Mutating a minibinder against 4a-hydroxytetrahydrobiopterin dehydratase

The target is 4a-hydroxytetrahydrobiopterin dehydratase from Piscirickettsiaceae.

Target sequence: MNERWKLKKKPASLEARFEFNDFEKLRAFLDELAEQADLLDHHPNISFGRGHASVIIYSNSEELTEIDYALAKGIDEGFHRVTAYLQGSES

Starting binder sequence: GSKLKAFFFEFDSKTKTLKKIESKSAKKDFKKNLDILLEKEDELDDDSFNFIYLPAKTKEEAAENIVKILKGFLSSEQLKEIYLDIVNQ

Computed backbone of the complex, before any changes:
């Protein structure tokens, strides 16, 4: 898990914001996120506009568990694929 | 799981209104539900978000989560009104 994810308590959650320079990358990111969420049967809260997505992963228990971190990792990997595949890394 | 429900909302940042979107699918069609929301590309706004997907067990939990998401964009009074609108639907 990288520095993008903010760990919160009360309730236990992982929060991150992702920014994109066009809608195609945002769409691809959300497609990747949806596949990971369905694969793990663990679905985050998502809000998005044209160039950003904010994701909150709430733990099902009092503490963050491995499934929460696995979802965050899967979402990060999707973000890296989308930004590396469609455009180079950080500009 | 089977106890979670999917709540879909469209937030219009210009009018600051929240509208519940009826979903054709259950929680496990999460990707399909996102695709439906993404088909509204022309309505997306750079200044704020337009769509919120919330898995939650109850309307009260969904309302609490929406308040958290909108906290940076709306006043406390507007958030209170949104909360009440959701739980009283």
């Amino acid at each position: 898990m990288n520095e993008r994810w903010k760990l919160k308590k009360k309730p236990a959650s992982l929060e991150a914001r992702f920014e994109f320079n066009d809608f195609e990358k945002l769409r691809a990111f959300l497609d990747e996120l949806a596949e990971q969420a369905d694969l793990l049967d663990h679905h985050p809260n998502i809000s998005f506009g044209r160039g950003h997505a904010s994701v909150i992963i709430y733990s099902n228990s009092e503490e963050l568990t491995e499934i929460d971190y696995a979802l965050a990792k899967g979402i990060d990997e999707g973000f890296h694929r989308v930004t590396a595949y469609l455009q180079g890394s950080e500009s | 799981g089977s106890k979670l429900k999917a709540f879909f909302f469209e937030f219009d940042s210009k009018t600051k209104t929240l509208k519940k979107i009826e979903s054709k699918s259950a929680k496990k069609d999460f990707k399909k539900n996102l695709d439906i929301l993404l088909e509204k590309e022309d309505e997306l706004d750079d200044d704020s978000f337009n769509f919120i997907y919330l898995p939650a067990k109850t309307k009260e939990e969904a309302a609490e989560n929406i308040v958290k998401i909108l906290k940076g964009f709306l006043s406390s009074e507007q958030l209170k009104e949104i909360y009440l609108d959701i739980v009283n639907q």

Every structure and binding outcome here comes from prediction, and nothing has been measured.

The first candidate makes one mutation in the binder's first helix, Asp35His, and is predicted to bind about as well as the starting design. With either side chain, the binder has no reliable placement on the target, so there are no contacts to compare. The starting design stays.

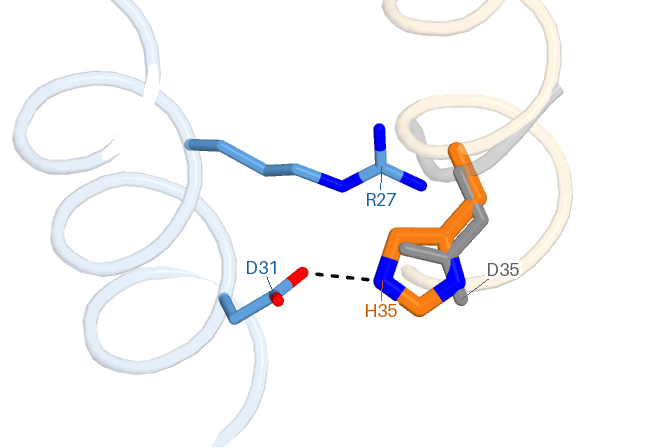
Asp35His near target Arg27 and Asp31, with the old side chain in gray, the new one in orange and target residues in blue. These views use one predicted model apiece and draw its polar contacts as dashes; the discussion ignores those that don't recur across predictions.

Next come Phe30Ile and Asp35Asn in the first helix, with Asp45Glu in a loop. The predicted effect is neutral. Contacts do emerge: binder Ile30 rests against target Ala34 and His43, and Asn35 hydrogen-bonds to target Arg27, while Glu45 finds no lasting partner. They bring no clear advantage, and the mutations are dropped.

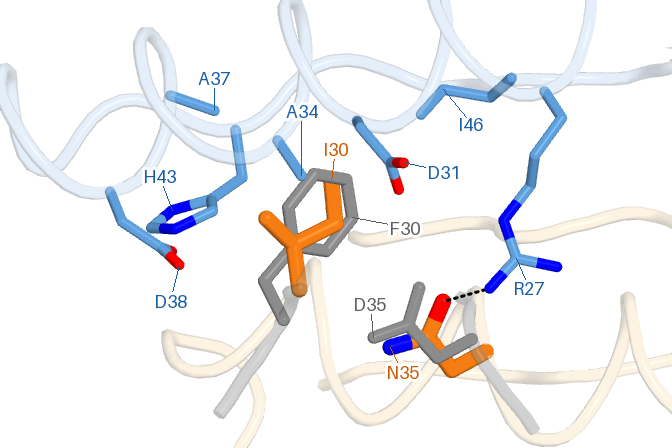
Phe30Ile and Asp35Asn, with target residues including Arg27, Ala34 and His43.

Combining Phe30Leu and Leu44Tyr in the first helix with Ile69Met in the second scores about level with the starting design. Exchanging these largely hydrophobic side chains leaves the binder's position unresolved.

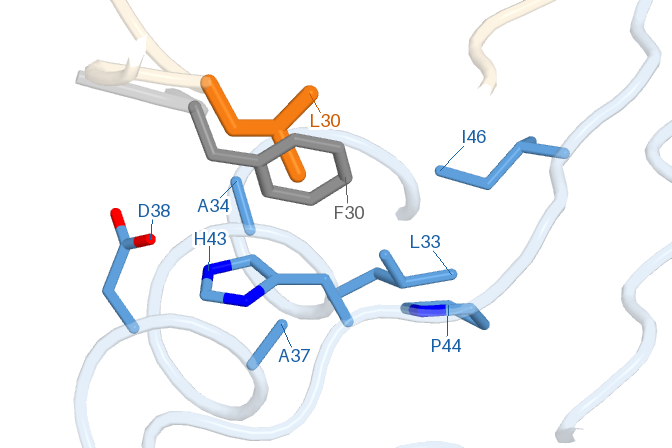
Phe30Leu beside target residues including Leu33, Ala34, Ala37 and His43.

Phe30Leu on its own is expected neither to help nor to hurt. Trading the aromatic ring for a branched hydrocarbon still yields no dependable binding arrangement.

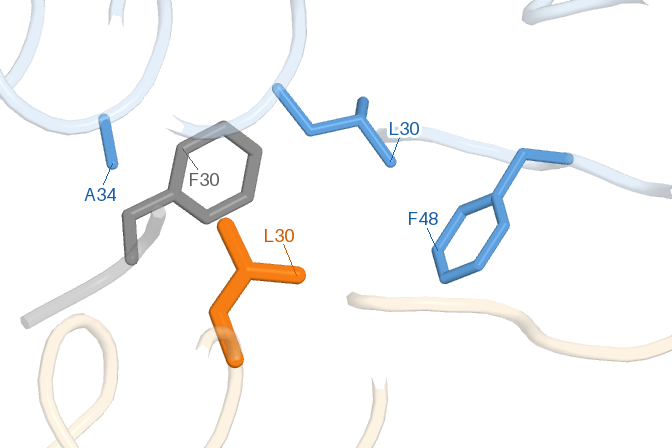
Phe30Leu near target Leu30, Ala34 and Phe48, with the old binder overlaid on the new pose.

A candidate with Phe30Lys in the first helix, Asp46Gln in a loop and Pro55Ser in the third strand is predicted to bind worse than the starting design. Neither has a trustworthy placement, so contacts cannot explain the decline.

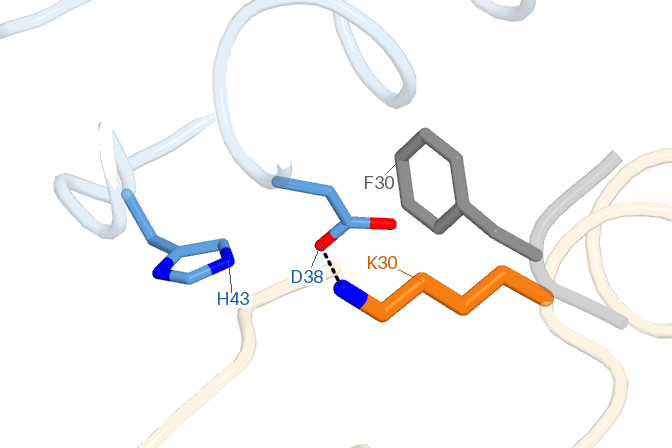
Phe30Lys near target Asp38 and His43, with the old binder overlaid on the new pose.

Glu41Ile in the first helix, Phe49Tyr in the third strand and Asn65Gln in the second helix are together predicted to improve binding. The binder now takes a defined position. Its Ile41 nestles against target Phe23, Phe48, Gly49 and Arg50, with a backbone hydrogen bond to that arginine. Binder Gln65 hydrogen-bonds to target Asn45 and lies against Tyr58, while binder Tyr49 only grazes target Phe48 and Gly49. Isoleucine plausibly suits the two aromatic rings better than charged glutamate does, though the credit cannot be divided. With all three mutations, this becomes the best design so far.

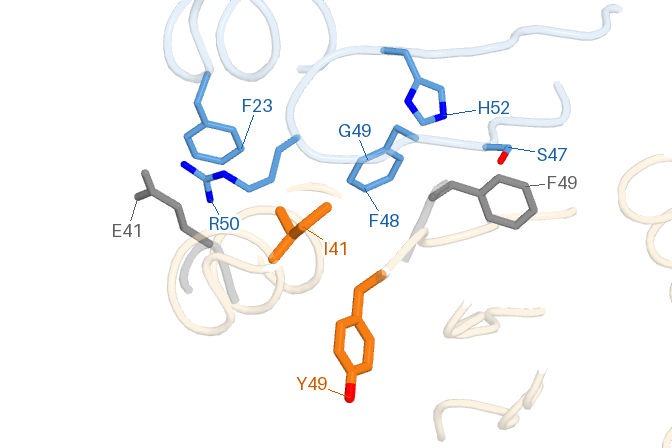
Glu41Ile and Phe49Tyr, with target residues including Phe23, Phe48, Gly49 and Arg50.

On that background, Leu38Lys in the first helix is expected to hurt. Binder Leu38 sits among target Phe23, Arg27, Leu30 and Phe48, and with lysine the binder's placement becomes uncertain again. The likely cause is a positive charge pushed into a mostly hydrophobic patch, next to an arginine. Leucine stays.

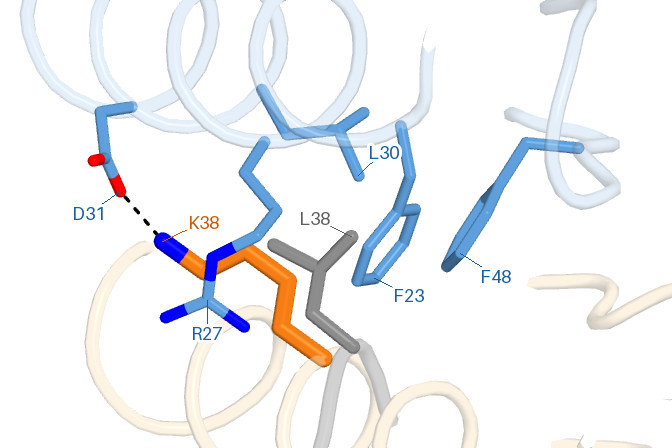
Leu38Lys among target Phe23, Arg27, Leu30, Asp31 and Phe48.

With Asn50Ile in the third strand, the binder is predicted to bind far better. Its Asn50 hydrogen-bonds to target His52, whereas Ile50 only brushes target Ser47 and Phe48, so direct contacts do not account for so large a gain. One possibility is that isoleucine, whose branched shape favors strands, steadies a segment that pairs with the target's backbone. Ile50 joins the best design so far.

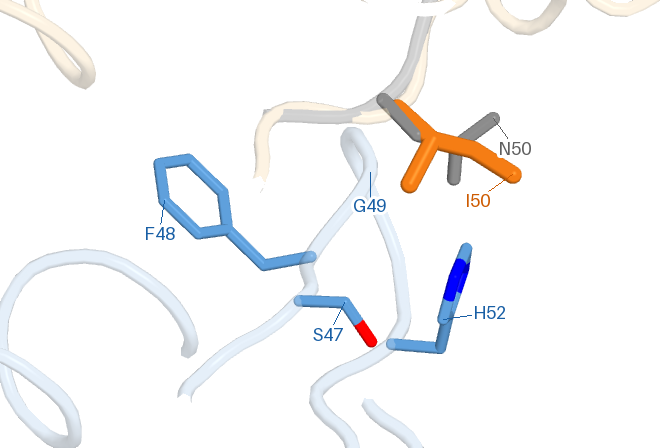
Asn50Ile beside target Ser47, Phe48, Gly49 and His52.

Leu38Ile in the first helix, Asp46Ser in a loop and Ile52Arg in the third strand give a candidate that scores far below the best design so far. Binder Ile38 keeps leucine's neighbors, and positions 46 and 52 touch the target only lightly before and after. Elsewhere, binder Leu54 loses its contact with target Asn45. Arginine may disturb the strand, or isoleucine may suit the helix less well, but these modest contact changes leave the cause open.

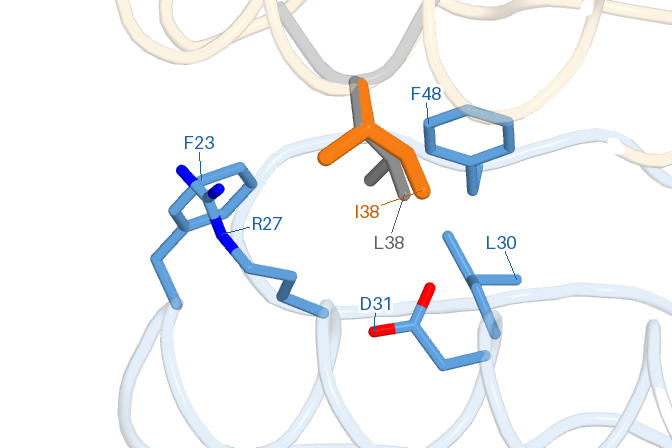
Leu38Ile among target Phe23, Arg27, Leu30, Asp31 and Phe48.

The next candidate joins Phe30Lys to two second-helix mutations, Lys68Asn and Ile69Ser, and the predicted effect is strongly negative. The binder no longer has a settled position. It gives up the Phe30 ring, which covers target Leu33, Ala34, Ala37, His43 and Ile46, and the salt bridge from its Lys68 to target Glu15. Either loss could matter. Binder Ile69 hardly reaches target Ser47, though it might support the binder's own fold.

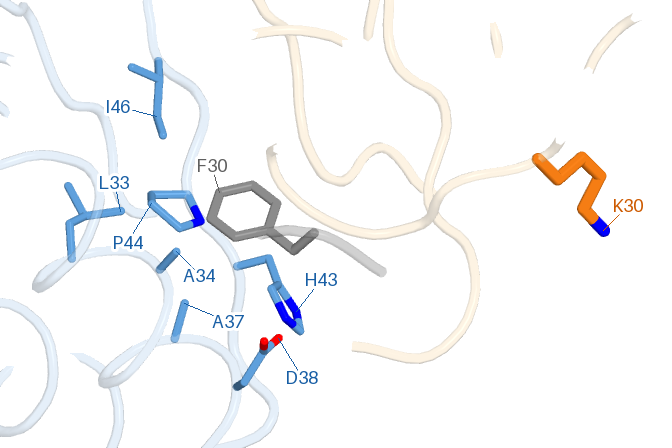
Phe30Lys overlaid on the earlier design's pose, near target residues including Leu33, Ala34, His43 and Ile46.

Three mutations in the third strand, Ile50Asp, Tyr53Phe and Pro55Val, are predicted to impair binding. Binder Phe53 preserves the hydrogen bond between its backbone and that of target Ile46. Val55 makes a backbone hydrogen bond to target Asn45, replacing proline's packing against His43, Pro44 and Asn45. Binder Asp50 puts a charge against target Phe48 and is a poor strand former, so both it and the lost proline are reasonable suspects.

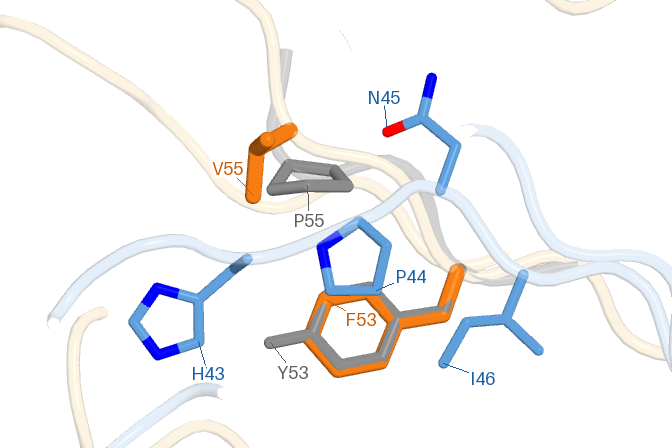
Pro55Val and Tyr53Phe alongside target His43, Pro44, Asn45 and Ile46.

Ile41Tyr in the first helix, with Ile50Leu and Phe51Gln in the third strand, is expected to hurt considerably. Binder Tyr41 keeps the same neighbors but loses the backbone hydrogen bond to target Arg50. Leu50 lies against target Ser47 and Phe48, and Gln51 retains both backbone pairing and packing with Phe48. Binder Asp35 even gains a salt bridge to target Arg27. Similar contacts may hide a poorer fit: tyrosine is bulkier than isoleucine, and glutamine offers an aromatic partner less hydrophobic surface than phenylalanine does.

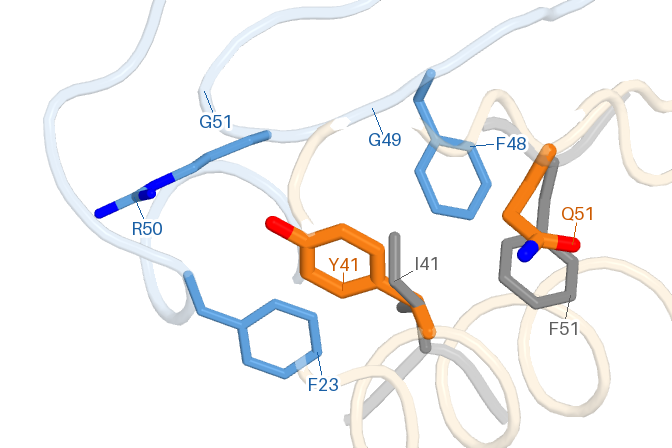
Ile41Tyr and Phe51Gln, with target residues including Phe23, Phe48 and Arg50.

Gln65Phe, alone in the second helix, scores below the best design so far. Binder Gln65 hydrogen-bonds to target Asn45 and Tyr58, while the new ring packs against target Asn45, Ile46 and Ile56. That packing apparently fails to repay the lost hydrogen bonds, suggesting that this spot prefers a polar partner.

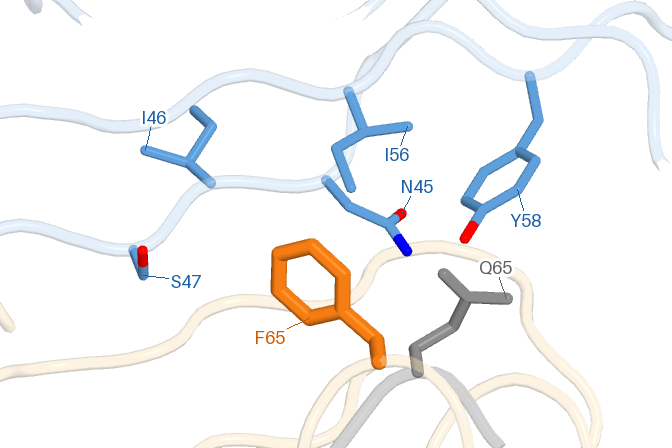
Gln65Phe facing target Asn45, Ile46, Ser47, Ile56 and Tyr58.

When Gln65Phe comes with Phe30Asn and Asp42Trp in the first helix, the candidate is predicted to bind much worse. No reliable arrangement remains. Besides glutamine's hydrogen bonds, the binder loses its ring at position 30 and the salt bridge from its Asp42 to target Arg50. Disturbing several attachment points together probably compounds the damage.

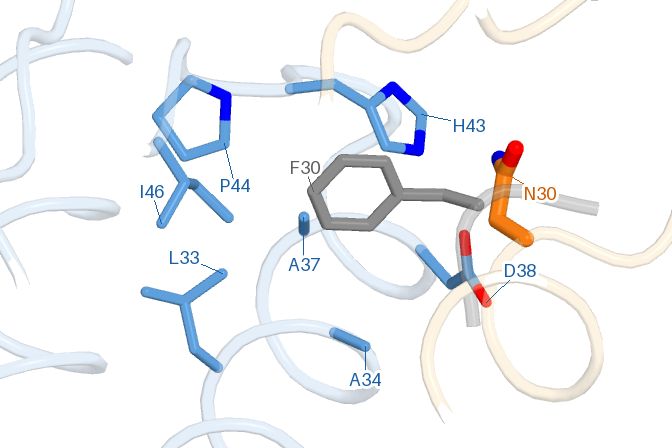
Phe30Asn near target residues including Ala34, Ala37, Asp38 and His43.

For Phe30Val and Leu34Ile in the first helix, plus Asp47Gln in a loop, the predicted effect is negative. Binder Val30 still meets target Ala34 and His43 but no longer Leu33, Ala37 or Ile46. Binder Ile34 keeps target Leu30 and also loses Ile46. There are gains: the backbones of binder Val30 and Lys31 hydrogen-bond to target Asp38, Gln47 leans on target Arg50, and Tyr53 on target Ile46. Thinner hydrophobic packing along the helix may outweigh them.

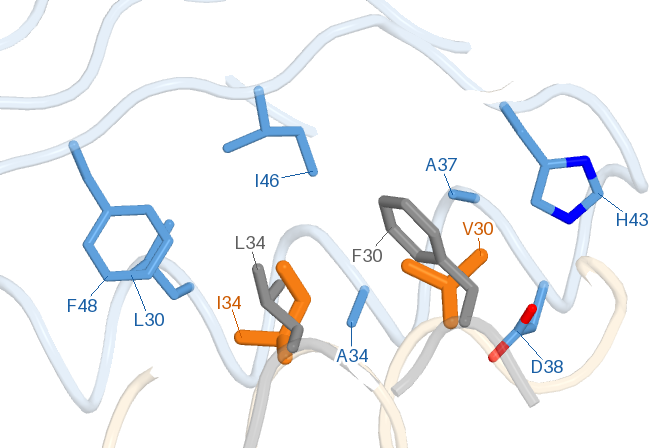
Phe30Val and Leu34Ile, with target residues including Leu30, Ala34, Asp38 and Ile46.

Leu4Phe in a loop, together with Phe30Ser and Lys31Leu in the first helix, is predicted to impair binding. Binder position 4 touches target His43 either way, but Ser30 holds no consistent contact. Leu31 reaches target Ile46, giving up lysine's salt bridge to target Asp31 and its packing against Ala34. Target Ile46 also gains binder Tyr53 and loses Leu34, while binder Asp35 pairs with target Arg27. The rearrangement seems not to replace what positions 30 and 31 supplied.

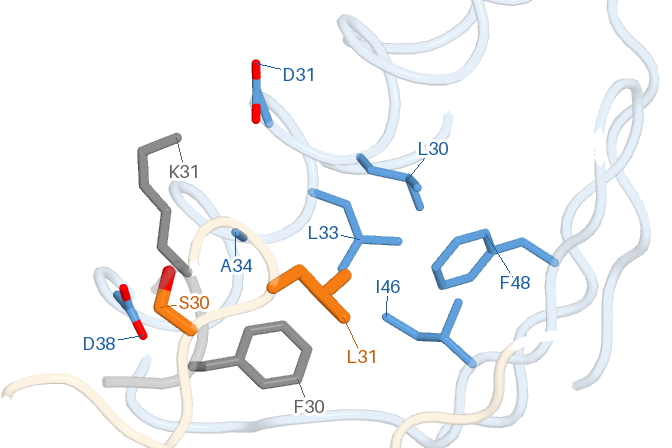
Lys31Leu and Phe30Ser, with target residues including Asp31, Ala34 and Ile46.

A candidate carrying Ile41Glu and Asp42Tyr in the first helix and Ile69Tyr in the second scores far below the best design so far. Binder Glu41 still touches target Phe23 and Arg50, hydrogen-bonding to the latter's backbone, but loses Phe48 and Gly49. Tyr42 stays against target Phe23 without the salt bridge to Arg50. Binder Tyr69 gains packing and a hydrogen bond with target Ser47. The result fits a preference for a hydrophobic residue at 41 and an acid at 42, without isolating either.

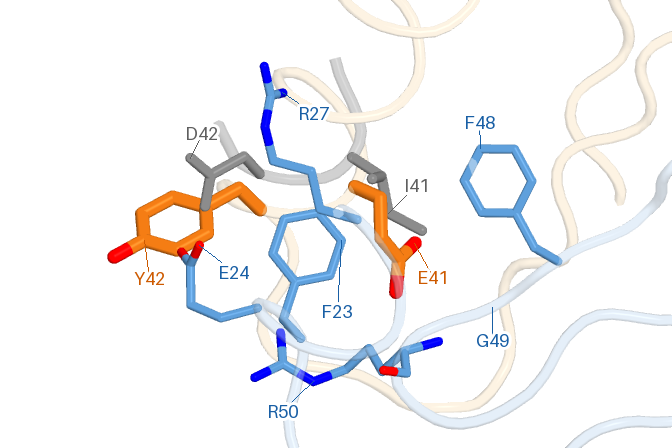
Ile41Glu and Asp42Tyr, with target residues including Phe23, Arg27, Phe48 and Arg50.

Lys28Ala in a loop, with Phe30Thr and Asp42Glu in the first helix, is expected to help. Binder Ala28 settles against target His43, where lysine had no steady partner. Thr30 covers less than phenylalanine but keeps target Ala34 and Ala37, hydrogen-bonds to His43, and bonds through its backbone to Asp38, as binder Lys31 now does too. The longer Glu42 stays against target Phe23 and switches its salt bridge from Arg50 to Arg27. Polar contacts may compensate for the missing ring, even though binder Asp29 comes close to the similarly charged target Asp38. No single mutation can take the credit, and all three are kept.

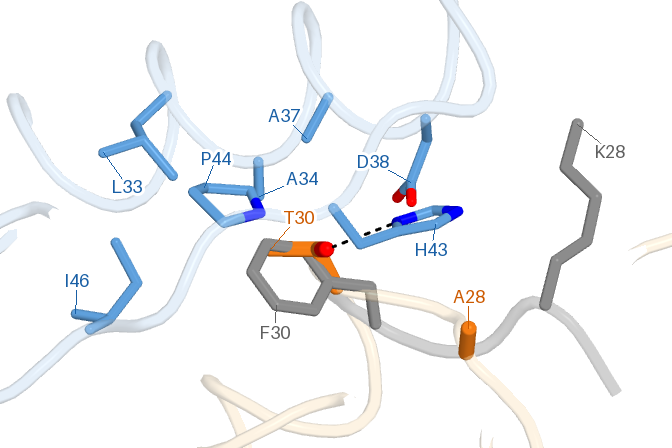
Phe30Thr and Lys28Ala, with target residues including Ala34, Ala37, Asp38 and His43.

That candidate is the best overall, carrying Lys28Ala, Phe30Thr, Glu41Ile, Asp42Glu, Phe49Tyr, Asn50Ile and Asn65Gln. It is predicted to bind far better than the starting design, with a confidently modelled interface.

Final binder sequence: GSKLKAFFFEFDSKTKTLKKIESKSAKADTKKNLDILLEKIEELDDDSYIFIYLPAKTKEEAAEQIVKILKGFLSSEQLKEIYLDIVNQ

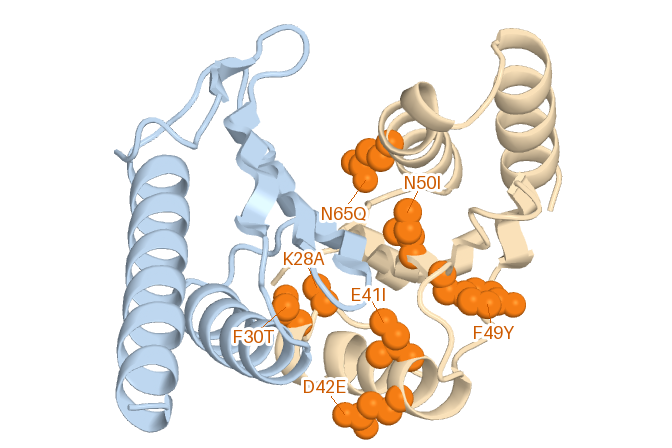
The whole final complex, with the target in pale blue, the binder in pale orange and side chains that differ from the start as orange spheres.

Against this target, the predictions favor a helix with a hydrophobic face: binder Leu34, Leu37, Leu38 and Ile41 cover target Phe23, Leu30, Ile46 and Phe48. Complementary charges flank it, with binder Lys31 meeting target Asp31 and an acid at 42 reaching a target arginine. Binder position 30 can hold phenylalanine for broad packing or, alongside Ala28 and Glu42, threonine for hydrogen bonding.

They also favor a strand whose backbone pairs with target Phe48 and Ile46 through binder positions 51 and 53, followed by Pro55 against target His43, Pro44 and Asn45. Isoleucine at binder position 50, which finally rests against target His52, gives the clearest predicted gain from one mutation. The second helix contributes polar partners, Gln65 for target Asn45 and Lys68 for target Glu15.

The clearest things to avoid in the binder are lysine at 38, asparagine at 50 and phenylalanine at 65. Glutamate or tyrosine at 41, aromatic residues at 42, charges at 50 or 52, and losing the lysines at 31 or 68 also accompany worse predicted binding, although that evidence comes only from combined mutations.